User: What surface does this minibinder cover on carboxymuconolactone decarboxylase from Pseudomonadota?

Target: MSSYPVHTIESAPAQSKPVLQQLLQAFGLIPNIAAKMAASPVLINGFIGLFQRVHASSLTEPQIQTLLLTNAVANASEWPVAFHTALALKEGVHPADVDAIRHGILPDDAGLAALSALARTLIEKRGRLAESDQRRFLEAGFSAEQIPFASMSRFRRSSWIATGTF

Starting binder: MRKLNKAERKALDDVKALGMTTPDEVLFAFELIAAYLGLSLPMLIDLENEAFYELDDRLDDGEPLEEVFKVFFEYVDKMKAKQAAN

Predicted starting complex, target first:
Amino acid sequence: MSSYPVHTIESAPAQSKPVLQQLLQAFGLIPNIAAKMAASPVLINGFIGLFQRVHASSLTEPQIQTLLLTNAVANASEWPVAFHTALALKEGVHPADVDAIRHGILPDDAGLAALSALARTLIEKRGRLAESDQRRFLEAGFSAEQIPFASMSRFRRSSWIATGTF
Amino acid sequence: MRKLNKAERKALDDVKALGMTTPDEVLFAFELIAAYLGLSLPMLIDLENEAFYELDDRLDDGEPLEEVFKVFFEYVDKMKAKQAAN
Repeated sequence: MSSYPVHTIESAPAQSKPVLQQLLQAFGLIPNIAAKMAASPVLINGFIGLFQRVHASSLTEPQIQTLLLTNAVANASEWPVAFHTALALKEGVHPADVDAIRHGILPDDAGLAALSALARTLIEKRGRLAESDQRRFLEAGFSAEQIPFASMSRFRRSSWIATGTF
Repeated sequence: MRKLNKAERKALDDVKALGMTTPDEVLFAFELIAAYLGLSLPMLIDLENEAFYELDDRLDDGEPLEEVFKVFFEYVDKMKAKQAAN
């Protein structure tokens, strides 16, 4: 049952409508942050474009949800924690690893652990990685093109985002 | 000093209208604007690594948002030039 307001798609600027439809199809709902952002075609189309680039970056969906859940936990953002917990489980992240991340503990899967550690470091250092942080990530088998998700690591300090979801 | 063109000023106005006022909110908007402008993922990474430290500091220091936007778009210009050179 669609509990999300259809009027958000109907009332949005024309250039924002396709993005809202894509989000509804992908998630089964339109996150509050996207509904708010839709007033700006630039911001919401930038949002979906960034999201699409991340998904084209060779990271798997479990890896992406690990990053997003870690970000939500590090930012102490209750609703995003619940949302990304559900998505991580849906995408096949082992329940024990999801539970570890929710408690600020590294997951057992080595690849997910490297990603979770990087995400936390990015938030703690406000995107200012030391070369040693980057080298550890690369040595875990990831590429430099997979380091980036800084837009997601900055959510915790925003009262604008606190009223909505990612 | 670089001036904002009409489209860039619209982006600034949108950020203001949405109430994106803290450094983290504005940096988030910068990521979205850069993606909208067609920067590839490698160029978005370079932008963050080269610019966001300075942009964050300027925002923390309370510089007028319009002036920070001018600096942001200078960096975007640089990244677009790098991307075009391939």

Reply: It covers a hydrophobic helical patch around target Met37, Leu43 and Phe47, along with arginine-rich loops and Trp160. Every structure and outcome here is a model's prediction, not a laboratory measurement.

User: Taking the best design so far as each round's baseline, what does I45A do?

Reply: Predicted affinity is higher, so the swap stays. Alanine in binder helix 3 still touches target Pro148, while binder Phe28 gains target Arg156 and Trp160. Less bulk may let the binder settle more comfortably.

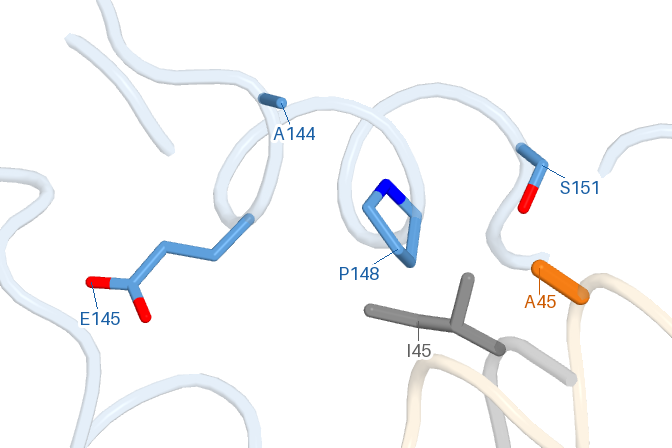
I45A near target Pro148, with the old side chain gray, the new one orange and target residues blue. These views use one predicted model apiece and draw its polar contacts as dashes; a bond that most other predictions lack is treated as absent in the text.

User: What about P42S+E48Y+N49Q?

Reply: This is a poorer predicted binder. In helix 3, position 42 loses target Pro148, and positions 48 and 49 lose a salt bridge and a hydrogen bond to target Arg154. No single swap can be blamed.

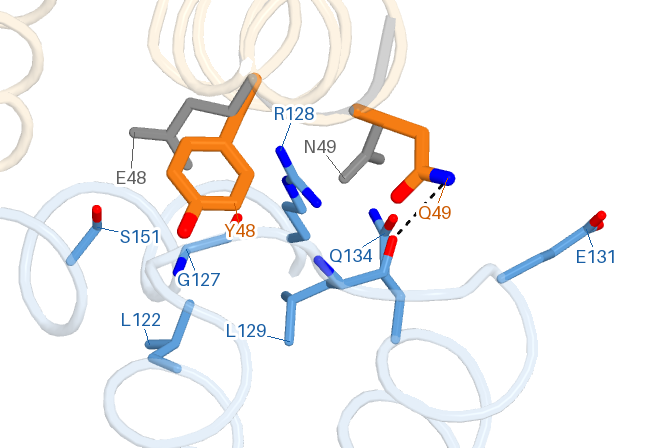
E48Y+N49Q near target Gly127 and Ser151, with the old binder overlaid on the new pose.

User: And Y36D?

Reply: Predicted affinity is about the same, and the baseline stands. Tyrosine in binder helix 2 touches target Val42 and Asn45, while aspartate keeps only Val42. The ring appears dispensable.

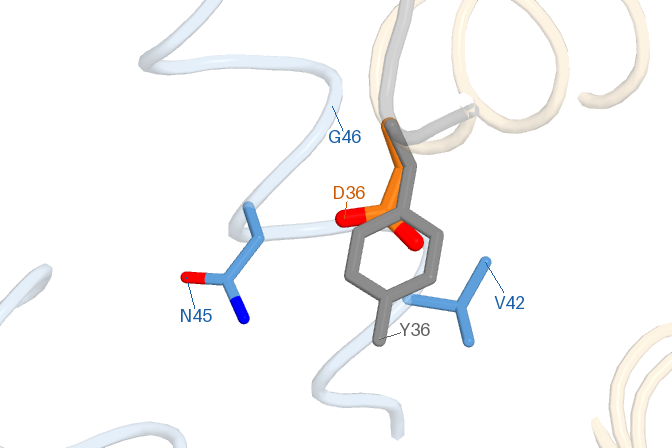
Y36D beside target Val42 and Asn45.

User: How does D24H+L32I+F52R fare?

Reply: It is predicted to bind far worse. Binder His24 loses aspartate's contacts with target Arg157 and Ser158, whereas binder Ile32 and Arg52 retain the old partners. Removing an acid beside arginine may matter, though this round doesn't isolate it.

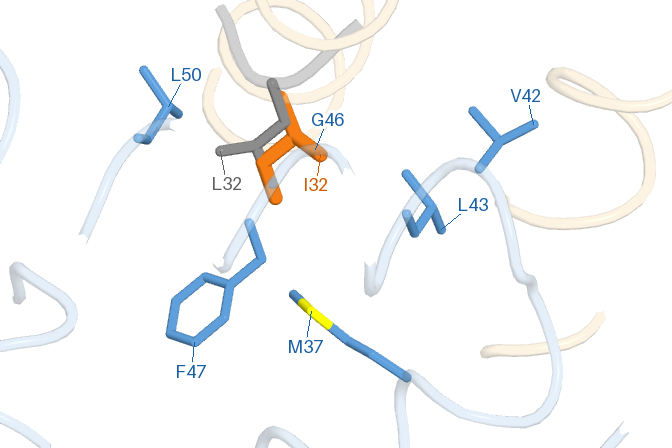
L32I among target Met37, Leu43 and Phe47.

User: What happens with A29E+N49Q+F52R?

Reply: Predicted affinity is lower, and the binder shifts. Its Glu29 puts a charge against target Leu43, and its Gln49 trades target Arg154 for backbone hydrogen bonds. Binder position 52 leaves target Phe155 and brings positive charge near Arg154. Either new charge could be costly.

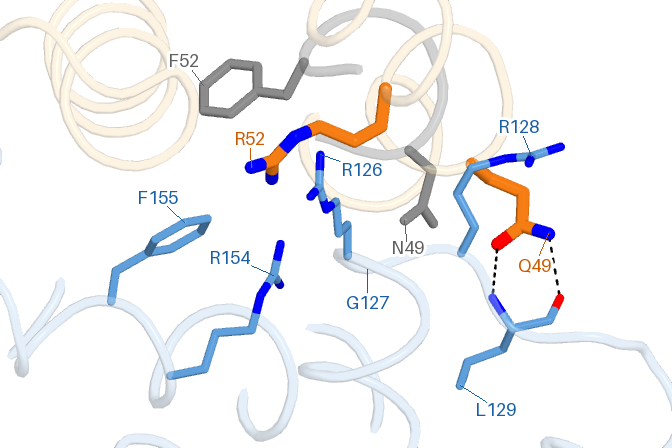
N49Q+F52R near target Arg128, Arg154 and Phe155.

User: And D14E+L32Y+E48L?

Reply: Together they are predicted to stabilize the complex, and all join the baseline. In binder helix 1, the longer Glu14 keeps the hydrogen bond to target Ser40 and adds one to Val42's backbone. Binder Tyr32 retains leucine's hydrophobic partners and also reaches target Gly46 and Leu50. Binder Leu48 gives up the salt bridge to target Arg154 and rests against Ser151 and Phe155. Broader packing may explain the gain, but the credit can't be divided.

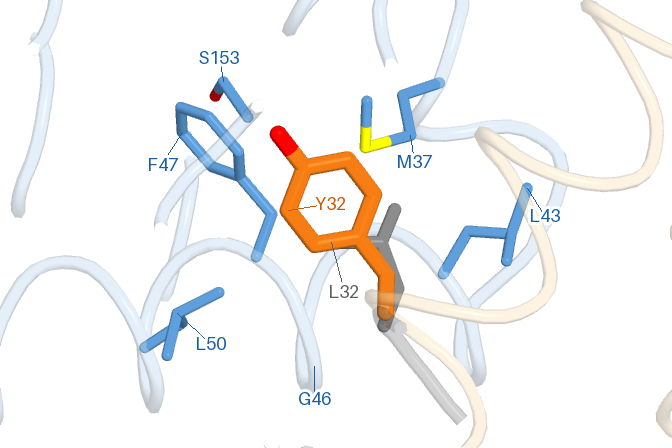
L32Y among target Met37, Leu43, Phe47 and Leu50.

User: What does K70E do?

Reply: The design is far less likely to bind, by the model. Neither lysine nor glutamate at this helix 4 position holds a lasting target contact, so the contacts don't explain it.

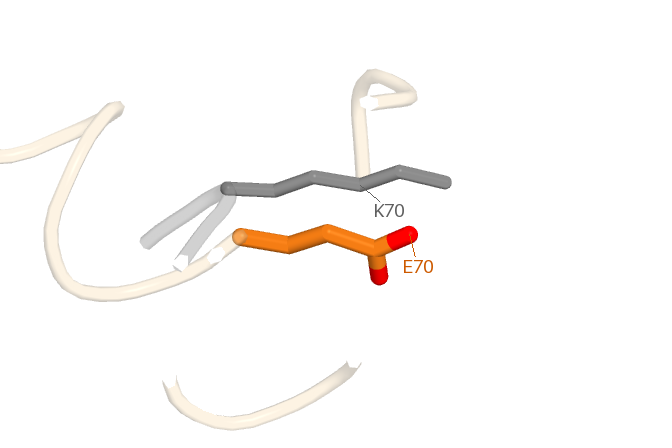
K70E, with no target residue close enough to draw.

User: How about K16F?

Reply: Predicted affinity is much lower. Lys16 in binder helix 1 has no consistent target partner, and the model can't place the variant reliably, leaving the cause unclear.

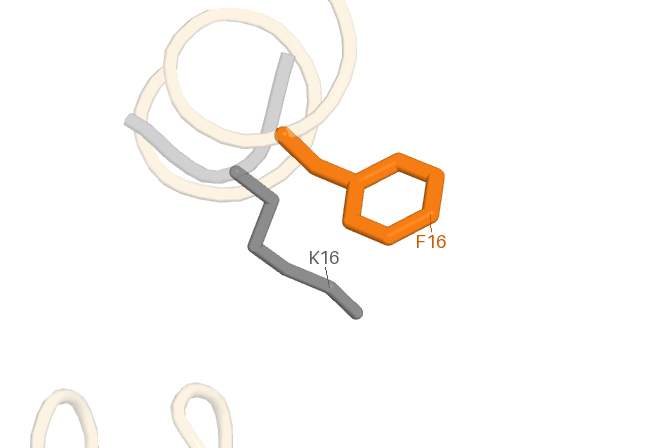
K16F, with no target residue within drawing range.

User: And Y53G?

Reply: It makes a much poorer predicted binder. Tyrosine in binder helix 3 lies against target Arg126 and Phe155, and glycine loses both. Its flexibility may also weaken the helix.

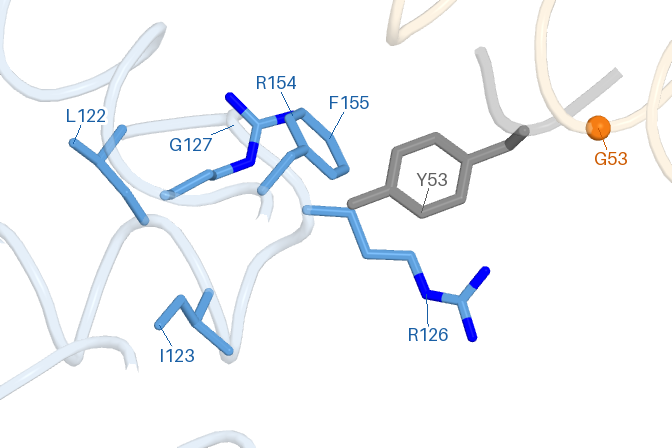
Y53G near target Arg126 and Phe155.

User: What comes of D56N?

Reply: This swap is predicted to destabilize the complex greatly. Asp56 in binder helix 3 forms a salt bridge with target Arg157. Asparagine, similar in size but neutral, keeps no stable contact, suggesting that the charge matters.

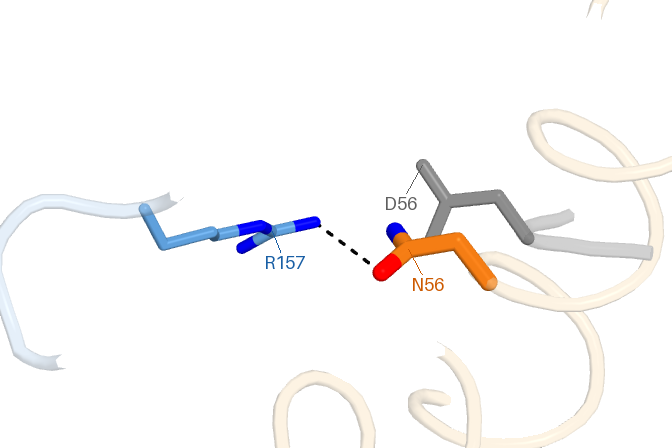
D56N beside target Arg157.

User: What about E25D+Y36D+D46E?

Reply: The model expects it to bind worse. Binder position 25 trades target Trp160 for a hydrogen bond to Ser158, position 36 loses target Asn45, and position 46 stays off the interface. Binder Glu14 also loses its bond to target Val42, so small losses may add up.

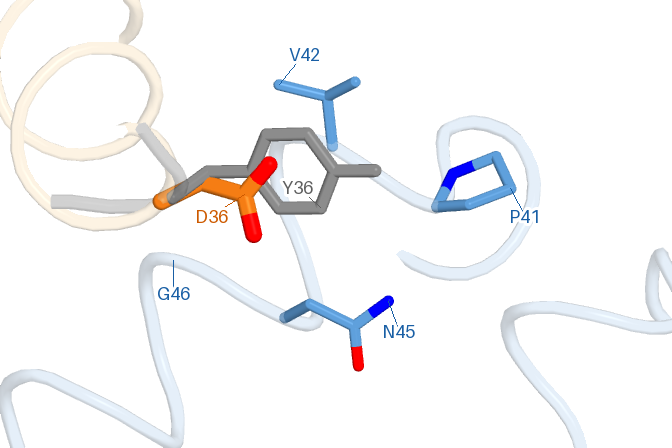
Y36D near target Pro41, Val42 and Asn45.

User: And A45L?

Reply: Predicted affinity is far lower. The binder shifts, with its Leu45 meeting target Ala144 and Ile147 instead of Pro148. Since alanine also outperforms isoleucine, this spot seems to prefer a small side chain.

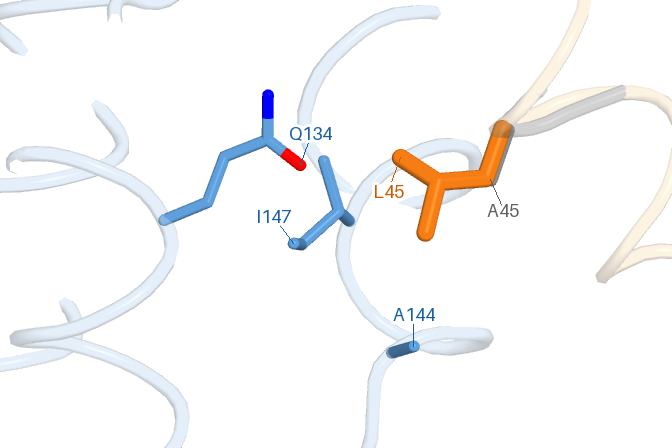
A45L near target Ala144 and Ile147, with the old binder overlaid on the new pose.

User: How does G19Y fare?

Reply: It is predicted to bind much worse. This binder loop glycine makes a backbone hydrogen bond to target Tyr4. Tyrosine loses it, and binder Leu18 lets go of target Trp160. The loop may need a shape that glycine adopts more easily.

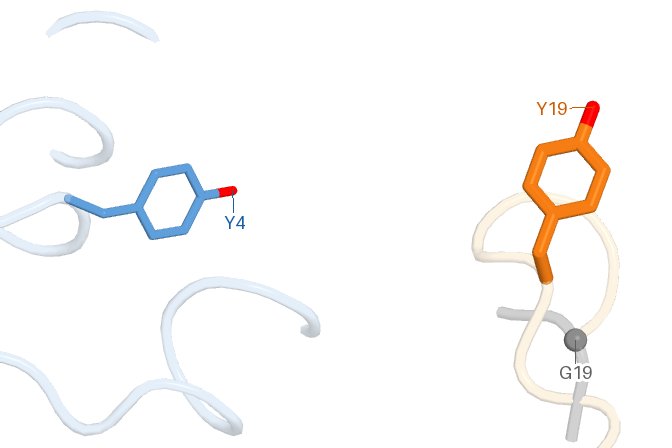
G19Y beside target Tyr4.

User: What does E25D+Y36D+M43I do?

Reply: Predicted affinity is essentially unchanged, so the baseline stays. Binder Asp25 and Asp36 again meet target Ser158 and Val42, and binder position 43 has no regular partner either way. The similar round with D46E fares worse, a difference the contacts don't clearly explain.

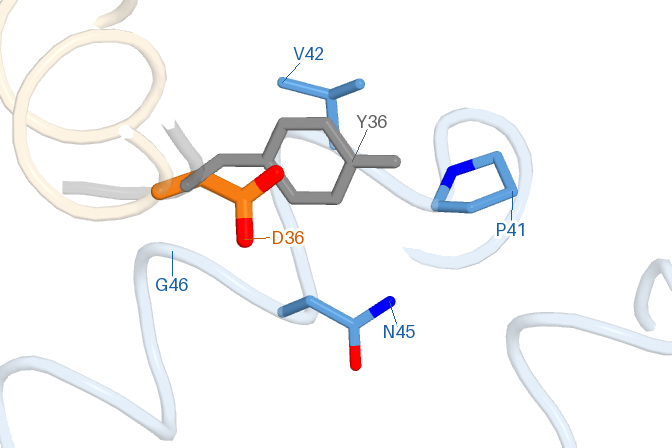
Y36D alongside target Val42, Asn45 and Gly46.

User: And G19Y+D24T+E25M?

Reply: By the model, binding is much less likely. The binder moves, and the swapped positions lose target Tyr4, Arg157, Ser158 and Trp160. G19Y is damaging alone, so the cost of removing the two acids is uncertain.

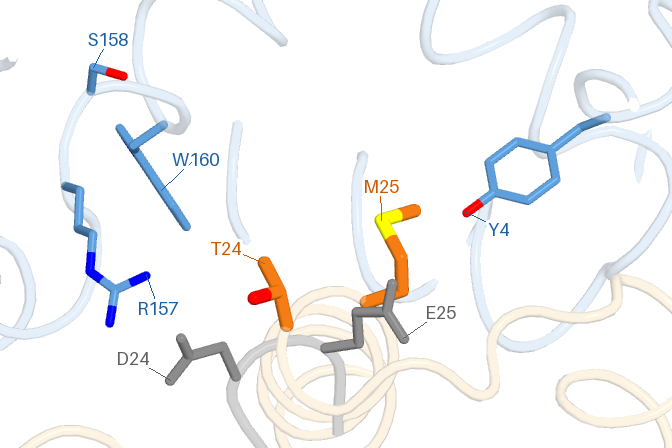
D24T+E25M near target Arg157, Ser158 and Trp160.

User: What about M20N?

Reply: It is a far poorer predicted binder. Methionine in the binder loop nestles against target Leu43 and Trp160, while the shorter, polar asparagine only grazes target Ser3 and Lys36. Binder Leu18 also loses Trp160, suggesting that a hydrophobic cluster comes apart.

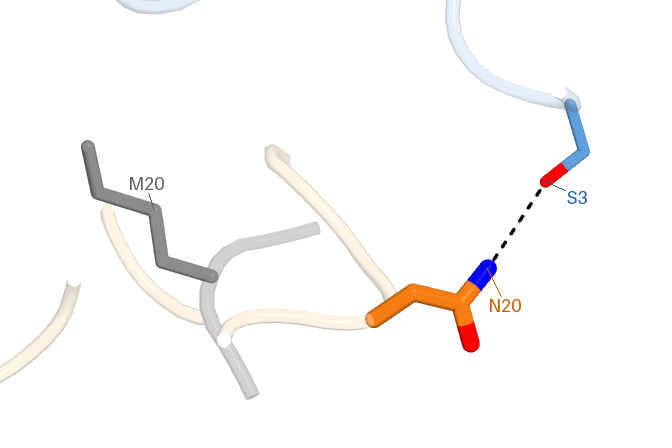
M20N near target Ser3, with the old binder overlaid on the new pose.

User: Which design is best overall?

Reply: The one carrying D14E+L32Y+I45A+E48L, which is predicted to bind better than the start and has a confidently modelled interface.

Final binder: MRKLNKAERKALDEVKALGMTTPDEVLFAFEYIAAYLGLSLPMLADLLNEAFYELDDRLDDGEPLEEVFKVFFEYVDKMKAKQAAN

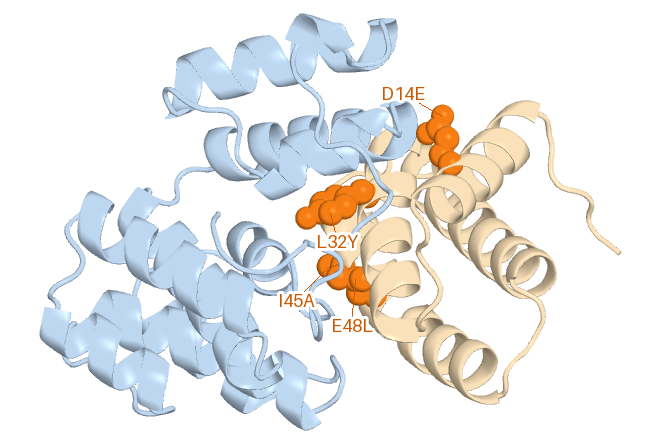
The final complex, with the target pale blue, the binder pale orange and changed side chains as orange spheres.

User: What does this target want from a binder?

Reply: The predictions favor a hydrophobic center: binder Leu18 and Met20 against target Leu43 and Trp160, with binder Phe28 and Tyr32 on the helical patch. Binder Leu48, Phe52 and Tyr53 gather around target Phe155. They also favor acids at binder positions 24 and 56 facing target Arg157, glycine at binder position 19 and a small residue at 45. Binder Glu14 and Asn49 supply hydrogen bonds, though Glu14, Tyr32 and Leu48 are supported only as a set.

The predictions argue against bulk at binder positions 19 and 45, a short polar residue at 20, removing the ring at 53 and neutralizing 56. They also favor keeping binder Lys16 and Lys70, even though both lie outside the interface.